# Fitting an antibody to the loops of a bacterial protein

The surface this antibody covers is a patch of loops and neighbouring helices, where acidic and basic side chains mix with glycines and exposed hydrophobic groups. It belongs to bacterial D-alanine--poly(phosphoribitol) ligase subunit 2.

Target sequence: MIDEKVLREKLRAYICKELIRDARYPLTDSEGVITGGLMDSFALAELAVYIEKEFGVYVPDADLTVGKMDTLDQMVARVMRE

The binder is an antibody Fv, made of the variable domains of a heavy chain (HC) and a light chain (LC).

Starting design: VH: QVQLQESGPGLVKPSETLSLTCTVSGFSVSNGLWHWVRQAPGKGLEWLGVIYSNGYTKYNTPFTSRLTISVDTSKNQFSLKLSSVTAADTAVYYCARGPNYILIHWGQGTLVTVSS VL: EIVLTQSPDFQSVTPKEKVTITCRASQSVSLYLHWYQQKPDQSPKLLIKHASTLQSGIPSRFSGSGSGTDFTLTINSLEAEDAATYYCQQTYQFPTTFGQGTKLEIK

The predicted pose of the binder on its target:
């Protein structure tokens, strides 16, 4: 069972270090990472791989969109739905 | 269409502060990452630092004590100040933008000469 | 700091030939290696991102390959307008760094 707080902080750390390429970036929960210009949508595929490996949750390609996966809040909500 | 244009004095005296402004059109400086890069005459590219749209900055290690990057959202500009310059700071200075430190849009560059 | 070493430093080339430029990293940078073109008196232009992804608007004669420490930029059927200096960049580890450049001239 995934603790939402642990999930959120693991996602925040991964996104900053591996996708934004700045581990110390102070990413907020509601900030758009793609619409805010921090990373491009190509990075969503890497995010989906990390989510499945780390949390055992499969995110289908249909959910790997800017409209559904642009903020940490949206990502957490998607993972917790499983 | 995103355009970036550097402006500032082309000549700066040693020990003084080099000050440049990048004016952005076609895109808001309140989004994304805004970089400064320089190129000494006949040399390669050197990344100086970045400001994120929320004001967070990162500077390349040799410049941490001398470099300041700031943003002015009301003018859609971001700027560079490099203090205590020497002849080694003579270069073409570019502003640039792009996510993930990948530099997609570049200004045309401005030569700054440090000379007595 | 990750050092990128390009080869060759300089190459004189004939139009329509295939040109290969290499970039070697001092440690693995995974796929976080990008290529830029800089024509004389111009700003750099992004060609390839993430080792092999062609940037929008770049001619298909440009391609990139590699991962880890060894990367290649290829220009198939060189054109005269391709005379430029080419730089690789890594974004795997702070600070981002560039190779020293490879200058291509037309014979």
């Amino acid at each position: 069972m995934i603790d939402e707080k642990v999930l959120r902080e693991k996602l925040r750390a991964y996104i900053c270090k591996e996708l934004i390429r700045d581990a110390r970036y102070p990413l907020t929960d509601s900030e758009g990472v793609i619409t805010g210009g921090l990373m491009d949508s190509f990075a969503l595929a890497e995010l989906a791989v990390y989510i499945e490996k780390e949390f055992g949750v499969y995110v289908p390609d249909a959910d790997l969109t800017v409209g559904k996966m642009d903020t940490l809040d949206q990502m957490v909500a998607r993972v917790m739905r499983e | 269409q995103v355009q970036l244009q550097e402006s500032g004095p082309g000549l700066v005296k040693p020990s003084e502060t080099l000050s440049l402004t990048c004016t952005v059109s076609g895109f808001s400086v309140s989004n994304g990452l805004w970089h400064w890069v320089r190129q000494a005459p006949g040399k390669g590219l050197e990344w100086l630092g970045v400001i994120y749209s929320n004001g967070y900055t990162k500077y390349n290690t040799p410049f941490t004590s001398r470099l300041t990057i700031s943003v002015d959202t009301s003018k859609n500009q971001f700027s560079l100040k490099l203090s205590s310059v020497t002849a080694a700071d003579t270069a073409v200075y570019y502003c640039a933008r792009g996510p993930n430190y990948i530099l997609i849009h570049w200004g045309q560059g401005t030569l700054v000469t440090v000379s007595s | 700091e990750i050092v990128l070493t390009q080869s060759p430093d300089f190459q004189s080339v004939t139009p329509k030939e295939k040109v290969t430029i290499t970039c070697r990293a001092s440690q693995s940078v995974s796929l976080y290696l990008h290529w830029y073109q800089q024509k004389p008196d111009q700003s750099p232009k992004l060609l390839i991102k993430h080792a092999s992804t062609l940037q929008s608007g770049i001619p298909s004669r440009f391609s990139g390959s590699g991962s880890g420490t060894d990367f290649t930029l290829t220009i198939n059927s060189l054109e005269a307008e391709d005379a430029a200096t080419y730089y690789c960049q890594q974004t795997y580890q702070f600070p981002t760094t560039f190779g020293q450049g490879t200058k291509l001239e037309i014979k």

Residues are numbered sequentially along each chain, not by an antibody scheme. All structures here are computer models, and every effect on binding is predicted from them rather than measured. Each variant is made from the running best and compared with it.

## 1. What does HC Tyr52Glu do?

The modelled interface deteriorates. An aromatic ring in CDR-H2 gives way to a negative charge, but neither the start nor the variant can be placed reliably on the target, so contacts cannot say why.

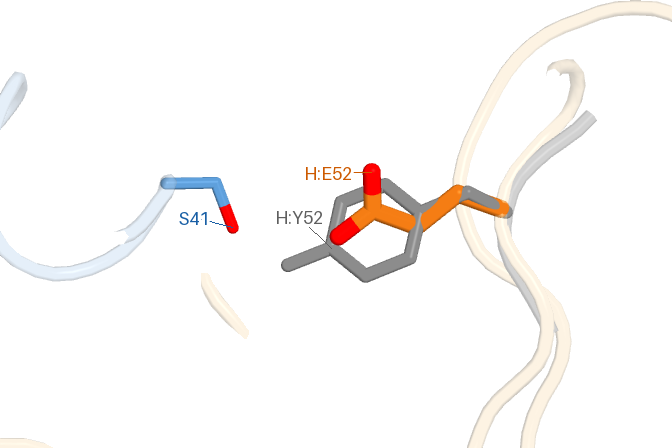
HC Tyr52Glu near target Ser41, with the old binder laid onto the new pose, the old side chain gray, the new one orange and the target blue. Here and below, any dashes link polar atoms that lie close in one sampled model; a bond that most other predictions lack is treated as absent in the text.

## 2. How does HC Tyr56Ala fare?

This variant is expected to be a weaker binder. Alanine cuts another CDR-H2 tyrosine down to a methyl group. Lost packing surface is a plausible cause, though the pose remains uncertain.

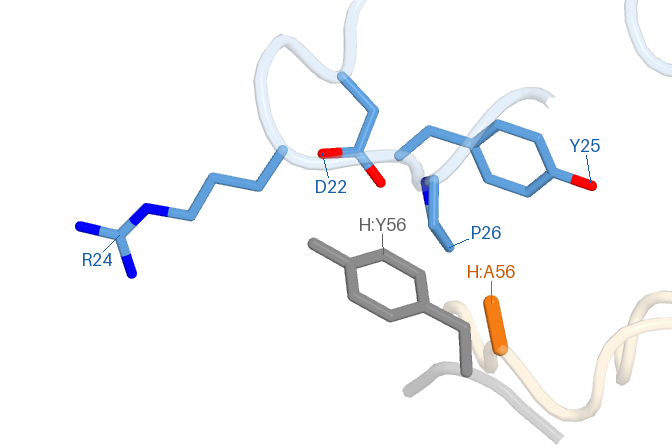
HC Tyr56Ala with target Asp22, Arg24, Tyr25 and Pro26.

## 3. What happens with HC Leu33Tyr?

The modelled interface deteriorates. A larger, more polar side chain may fit this CDR-H1 position poorly, but there is no dependable pose to confirm that.

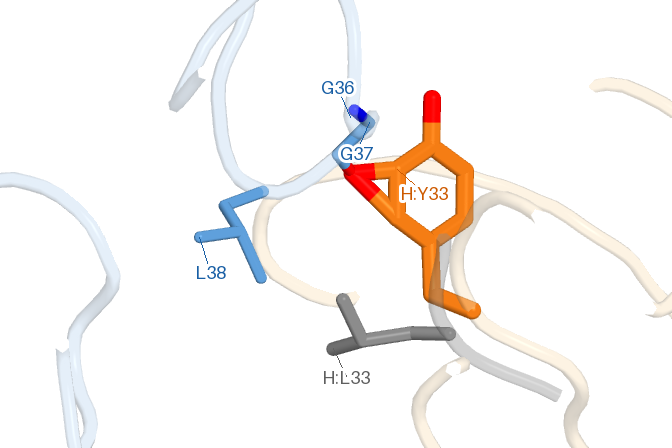
HC Leu33Tyr with target Gly36, Gly37 and Leu38.

## 4. What comes of LC Lys49Ile?

Weaker binding is predicted. This framework position trades a positive charge for a branched hydrocarbon, and with the placement unresolved, the cause is unknown.

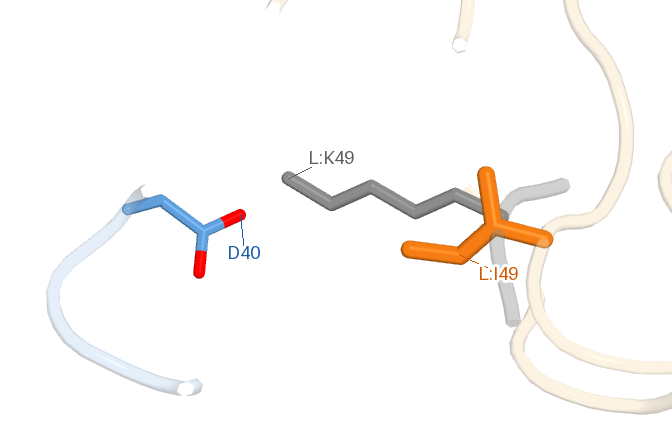
LC Lys49Ile with target Asp40.

## 5. How does HC Tyr52Met compare?

It is expected to bind more weakly than the start. Methionine is hydrophobic but flexible, which hints that a rigid ring matters here. No trustworthy contacts back that up.

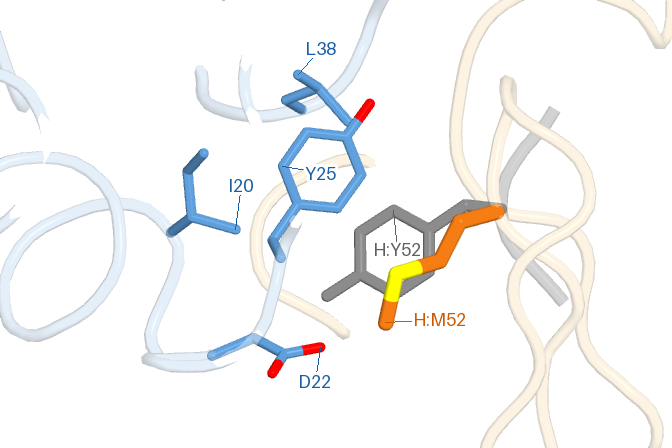
HC Tyr52Met with target Ile20, Asp22, Tyr25 and Leu38.

## 6. What do HC Tyr56Gln and LC Tyr92Trp do together?

The modelled interface deteriorates. CDR-H2 loses a ring while CDR-L3 gains a larger one. The pose is still unsettled, and either change could be responsible.

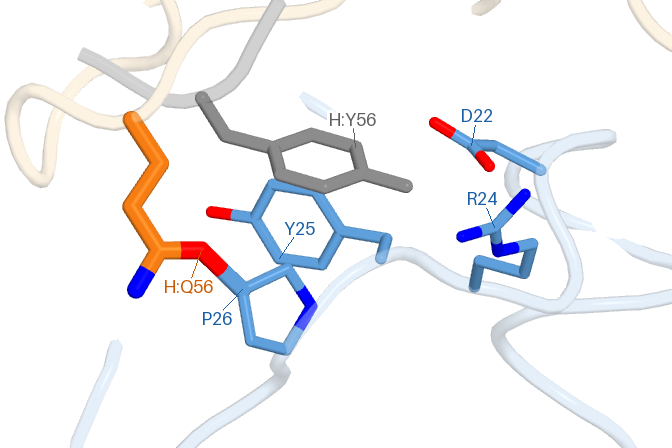
HC Tyr56Gln with target Asp22, Arg24, Tyr25 and Pro26.

## 7. What about HC Tyr52Asp with HC Asn54Pro?

The pair is expected to make a weaker binder. Aspartate replaces a ring with a charge, and proline restricts the CDR-H2 backbone. The uncertain model cannot separate their effects.

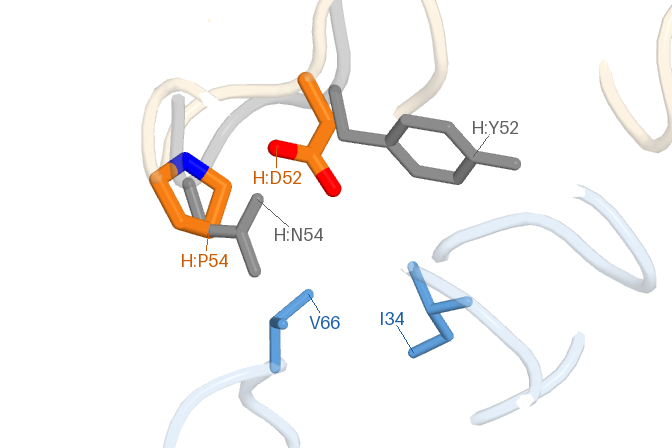
HC Tyr52Asp and Asn54Pro with target Ile34 and Val66, the old binder laid onto the new pose.

## 8. What does HC Asn54Met do?

Predicted binding weakens. A short hydrogen-bonding amide in CDR-H2 becomes a longer, nonpolar side chain, again without a reliable pose to explain the result.

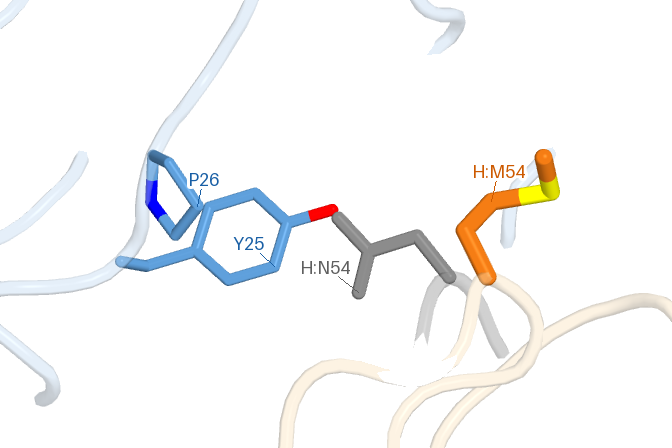
HC Asn54Met with target Tyr25 and Pro26.

## 9. How does HC Tyr56Thr fare?

The modelled interface deteriorates, leaving the start as the running best. Threonine retains a hydroxyl but lacks tyrosine's ring and reach. Those may be what counts, although the contacts are unclear.

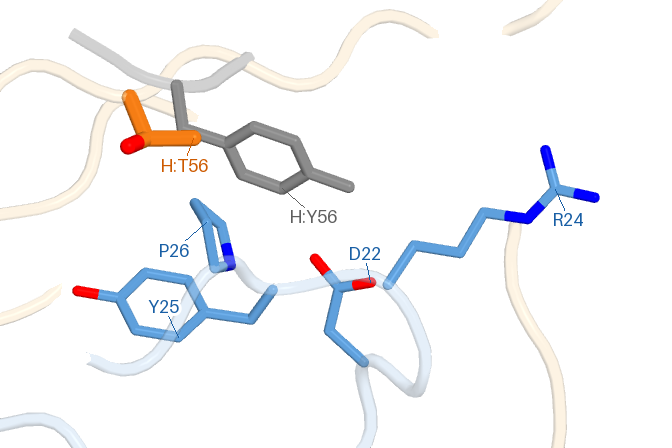
HC Tyr56Thr with target Asp22, Arg24, Tyr25 and Pro26.

## 10. What happens with HC Pro99Leu?

The modelled interface improves, and this variant becomes the running best. The antibody now takes a well-defined position, with HC Leu99 in CDR-H3 resting against target Gly37, Leu38, Met39 and Asp40.

Leucine offers a projecting hydrophobic side chain, which can lie close to a loop where glycine leaves the backbone exposed. Removing proline also frees the CDR-H3 backbone, and either effect could contribute.

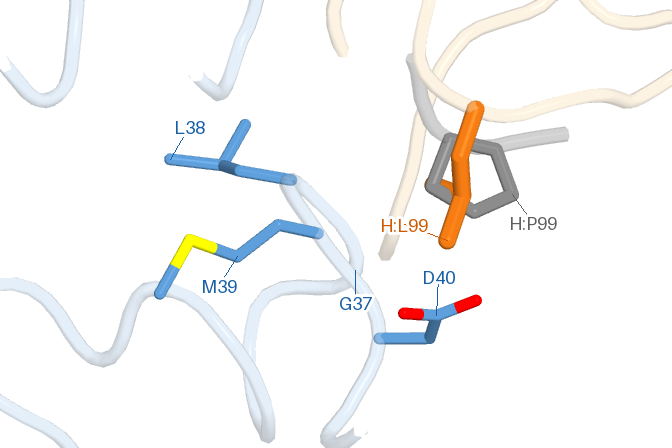
HC Pro99Leu with target Gly37, Leu38, Met39 and Asp40.

## 11. What comes of HC Tyr56Lys?

This variant is expected to be a much weaker binder. In the running best, HC Tyr56 lies against target Tyr25 and Pro26, whereas with lysine the antibody has no reliable placement. Those target rings probably suit an aromatic partner better than a flexible, charged chain, which would also fit the losses with alanine and threonine.

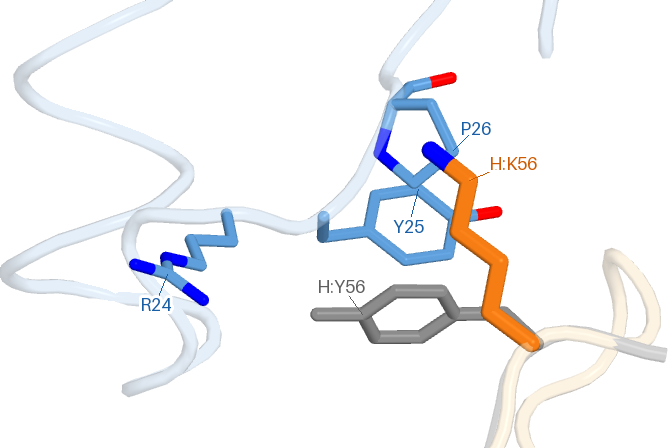
HC Tyr56Lys with target Arg24, Tyr25 and Pro26, the variant laid onto the earlier design's pose.

## 12. How does HC Gly32Thr compare?

The modelled interface deteriorates. HC Gly32 in CDR-H1 makes a backbone-to-backbone hydrogen bond with target Gly36, and with threonine the pose becomes uncertain. A branched side chain may obstruct that close approach or alter the shape of the loop.

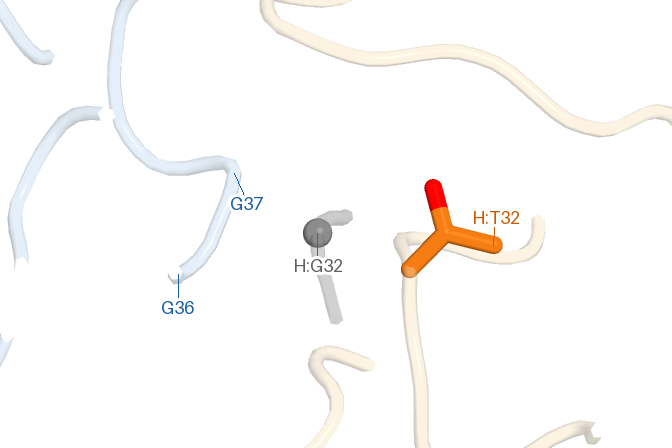
HC Gly32Thr with target Gly36 and Gly37.

## 13. What do HC Leu99Tyr and HC Asn100His do together?

Predicted binding is essentially unchanged, so neither change is kept. HC Tyr99 only grazes target Gly37, giving up leucine's broader packing. Next door, where asparagine made only glancing contact, HC His100 packs against target Ile20, Arg21 and Leu38. It also hydrogen bonds to the Ile20 backbone and pairs its own backbone with that of Gly37.

Elsewhere, HC Leu33 meets target Gly37, LC Leu31 meets target Phe42 and LC Tyr92 meets target Arg21, while HC Tyr52 loses its packing with target Ile20. The gains and losses appear to cancel.

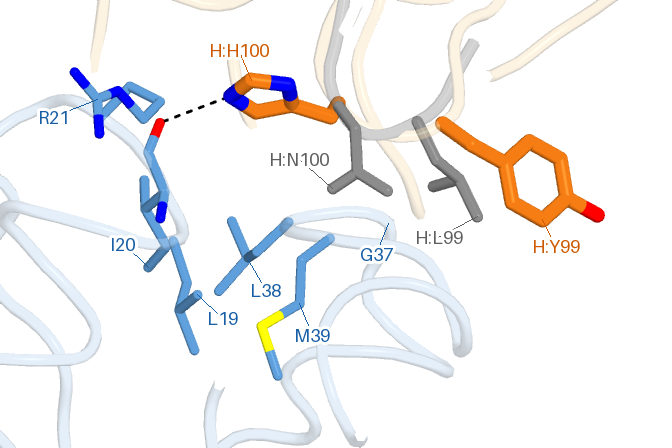
HC Leu99Tyr and Asn100His with target Ile20, Arg21, Gly37 and Leu38, the old binder laid onto the new pose.

## 14. What does HC Tyr52Phe do?

The modelled interface improves greatly, and the change joins HC Leu99 in the running best. Removing the hydroxyl costs a hydrogen bond to target Asp22. The ring also loses contact with target Ile20 but stays against Tyr25 and Leu38.

Around it, HC Asn100 now packs against target Ile20 and hydrogen bonds to its backbone, HC Leu33 reaches target Gly37, and HC Leu99 leaves target Met39. A purely nonpolar ring may suit this hydrophobic spot and let the neighbouring loops settle. The losses with glutamate and methionine suggest that the ring itself is worth keeping.

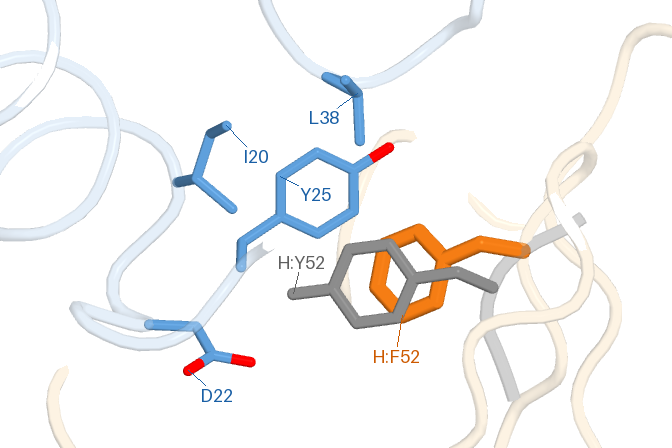
HC Tyr52Phe with target Ile20, Asp22, Tyr25 and Leu38.

## 15. What about HC Tyr56Gln with LC Tyr92Glu?

Much weaker binding is expected. Beforehand, HC Tyr56 hydrogen bonds to target Asp22 and lies against Asp22, Tyr25 and Pro26, while LC Tyr92 holds target Arg21 through packing and a backbone hydrogen bond. Afterwards, no dependable pose remains.

Glutamate could in principle pair with arginine, but any such attraction seems not to offset the lost rings. Each change's share is unknown.

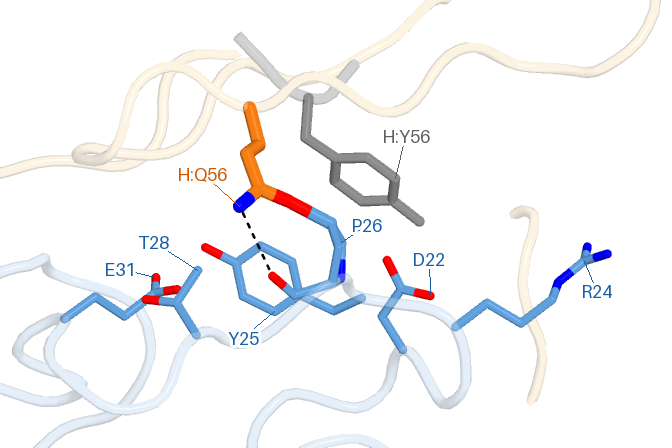
HC Tyr56Gln with target Asp22, Arg24, Tyr25, Pro26, Thr28 and Glu31.

## 16. How do HC Leu99Val and LC Tyr92Asn fare?

The modelled interface deteriorates sharply. The shorter HC Val99 still touches target Asp40 but loses Gly37. LC Asn92 keeps the backbone hydrogen bond with target Arg21 and adds another bond to it, yet neither it nor LC Tyr32 now packs against that arginine.

HC Asn100 gains hydrogen bonds to the backbones of target Leu19 and Leu38, and HC Asn54 gains contact with target Tyr25. These additions apparently cannot replace the lost packing, though neither change can be blamed alone.

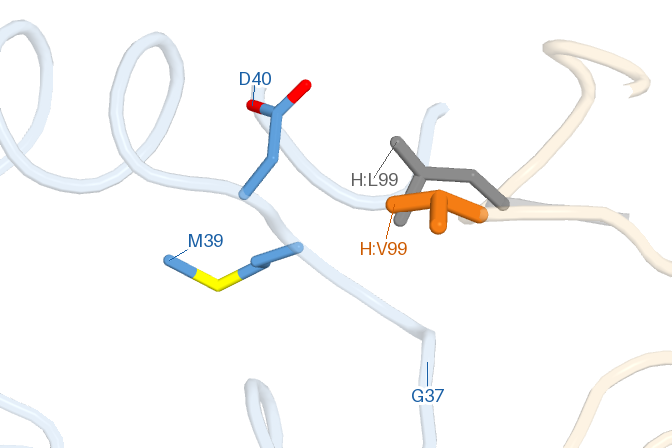
HC Leu99Val with target Gly37, Met39 and Asp40.

## 17. What comes of HC Asn31Gly with HC Leu33Ile?

This variant is expected to be a stronger binder, and both CDR-H1 changes are kept. Like the residues they replace, HC Gly31 brushes target Thr35 and Gly36, and HC Ile33 sits against target Gly37 and Leu38. HC Asn100 shifts its packing from target Ile20 to Leu38. Such similar contacts do not explain the gain, and the credit belongs to the pair.

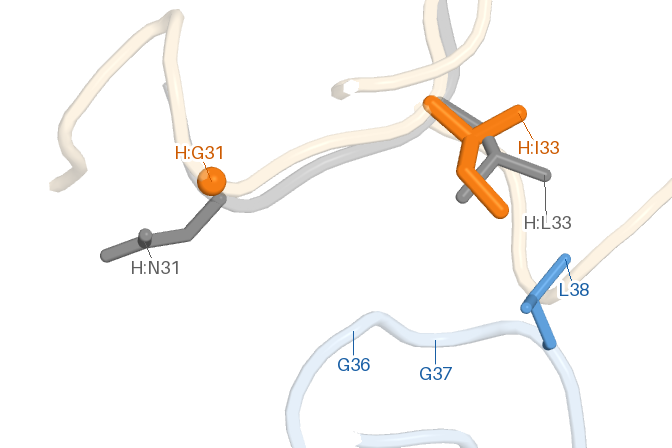
HC Asn31Gly and Leu33Ile with target Gly36, Gly37 and Leu38.

## What this target wants

The best design overall carries HC Asn31Gly, Leu33Ile, Tyr52Phe and Pro99Leu. It has a well-defined modelled interface and is expected to be a much stronger binder than the start.

Final design: VH: QVQLQESGPGLVKPSETLSLTCTVSGFSVSGGIWHWVRQAPGKGLEWLGVIFSNGYTKYNTPFTSRLTISVDTSKNQFSLKLSSVTAADTAVYYCARGLNYILIHWGQGTLVTVSS VL: EIVLTQSPDFQSVTPKEKVTITCRASQSVSLYLHWYQQKPDQSPKLLIKHASTLQSGIPSRFSGSGSGTDFTLTINSLEAEDAATYYCQQTYQFPTTFGQGTKLEIK

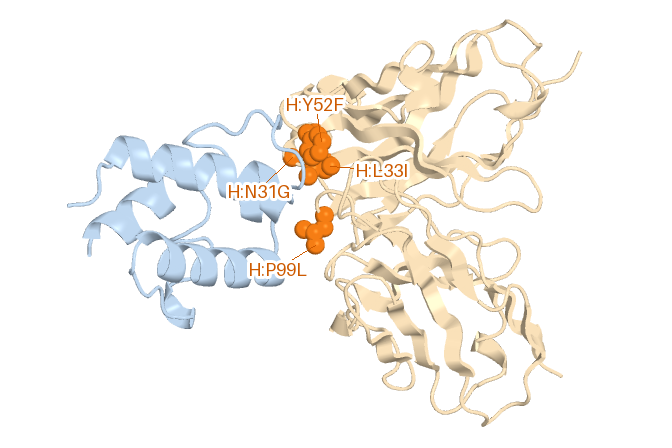
The final complex, with the target pale blue, the binder pale orange and the side chains that differ from the start as orange spheres.

The predictions favor aromatic rings in CDR-H2: phenylalanine at HC 52 against target Tyr25 and Leu38, and tyrosine at HC 56 against target Asp22, Tyr25 and Pro26. Polar contacts flank them, with HC Asn54 hydrogen bonding to target Tyr25 and HC Lys58 forming a salt bridge with target Asp22.

Along the target loop from Gly37 to Asp40, they favor the aliphatic HC Leu99 and, tested only as a pair, HC Ile33 with Gly31. HC Asn100 supplies hydrogen bonds to the target backbone at Ile20 and Gly37. LC Tyr32 and Tyr92 pack against target Arg21, with LC Tyr32 also bonding to target Glu46 and the Glu18 backbone. LC Leu31, Tyr32 and His50 cover target Phe42.

The predictions argue against removing the rings at HC 52 or 56, and against threonine at HC 32, tyrosine at HC 33, methionine at HC 54 and isoleucine at LC 49. Replacing LC Tyr92 also looks risky, although it is never changed alone. On this surface, the models appear to favor preserving close packing over trading it for extra hydrogen bonds.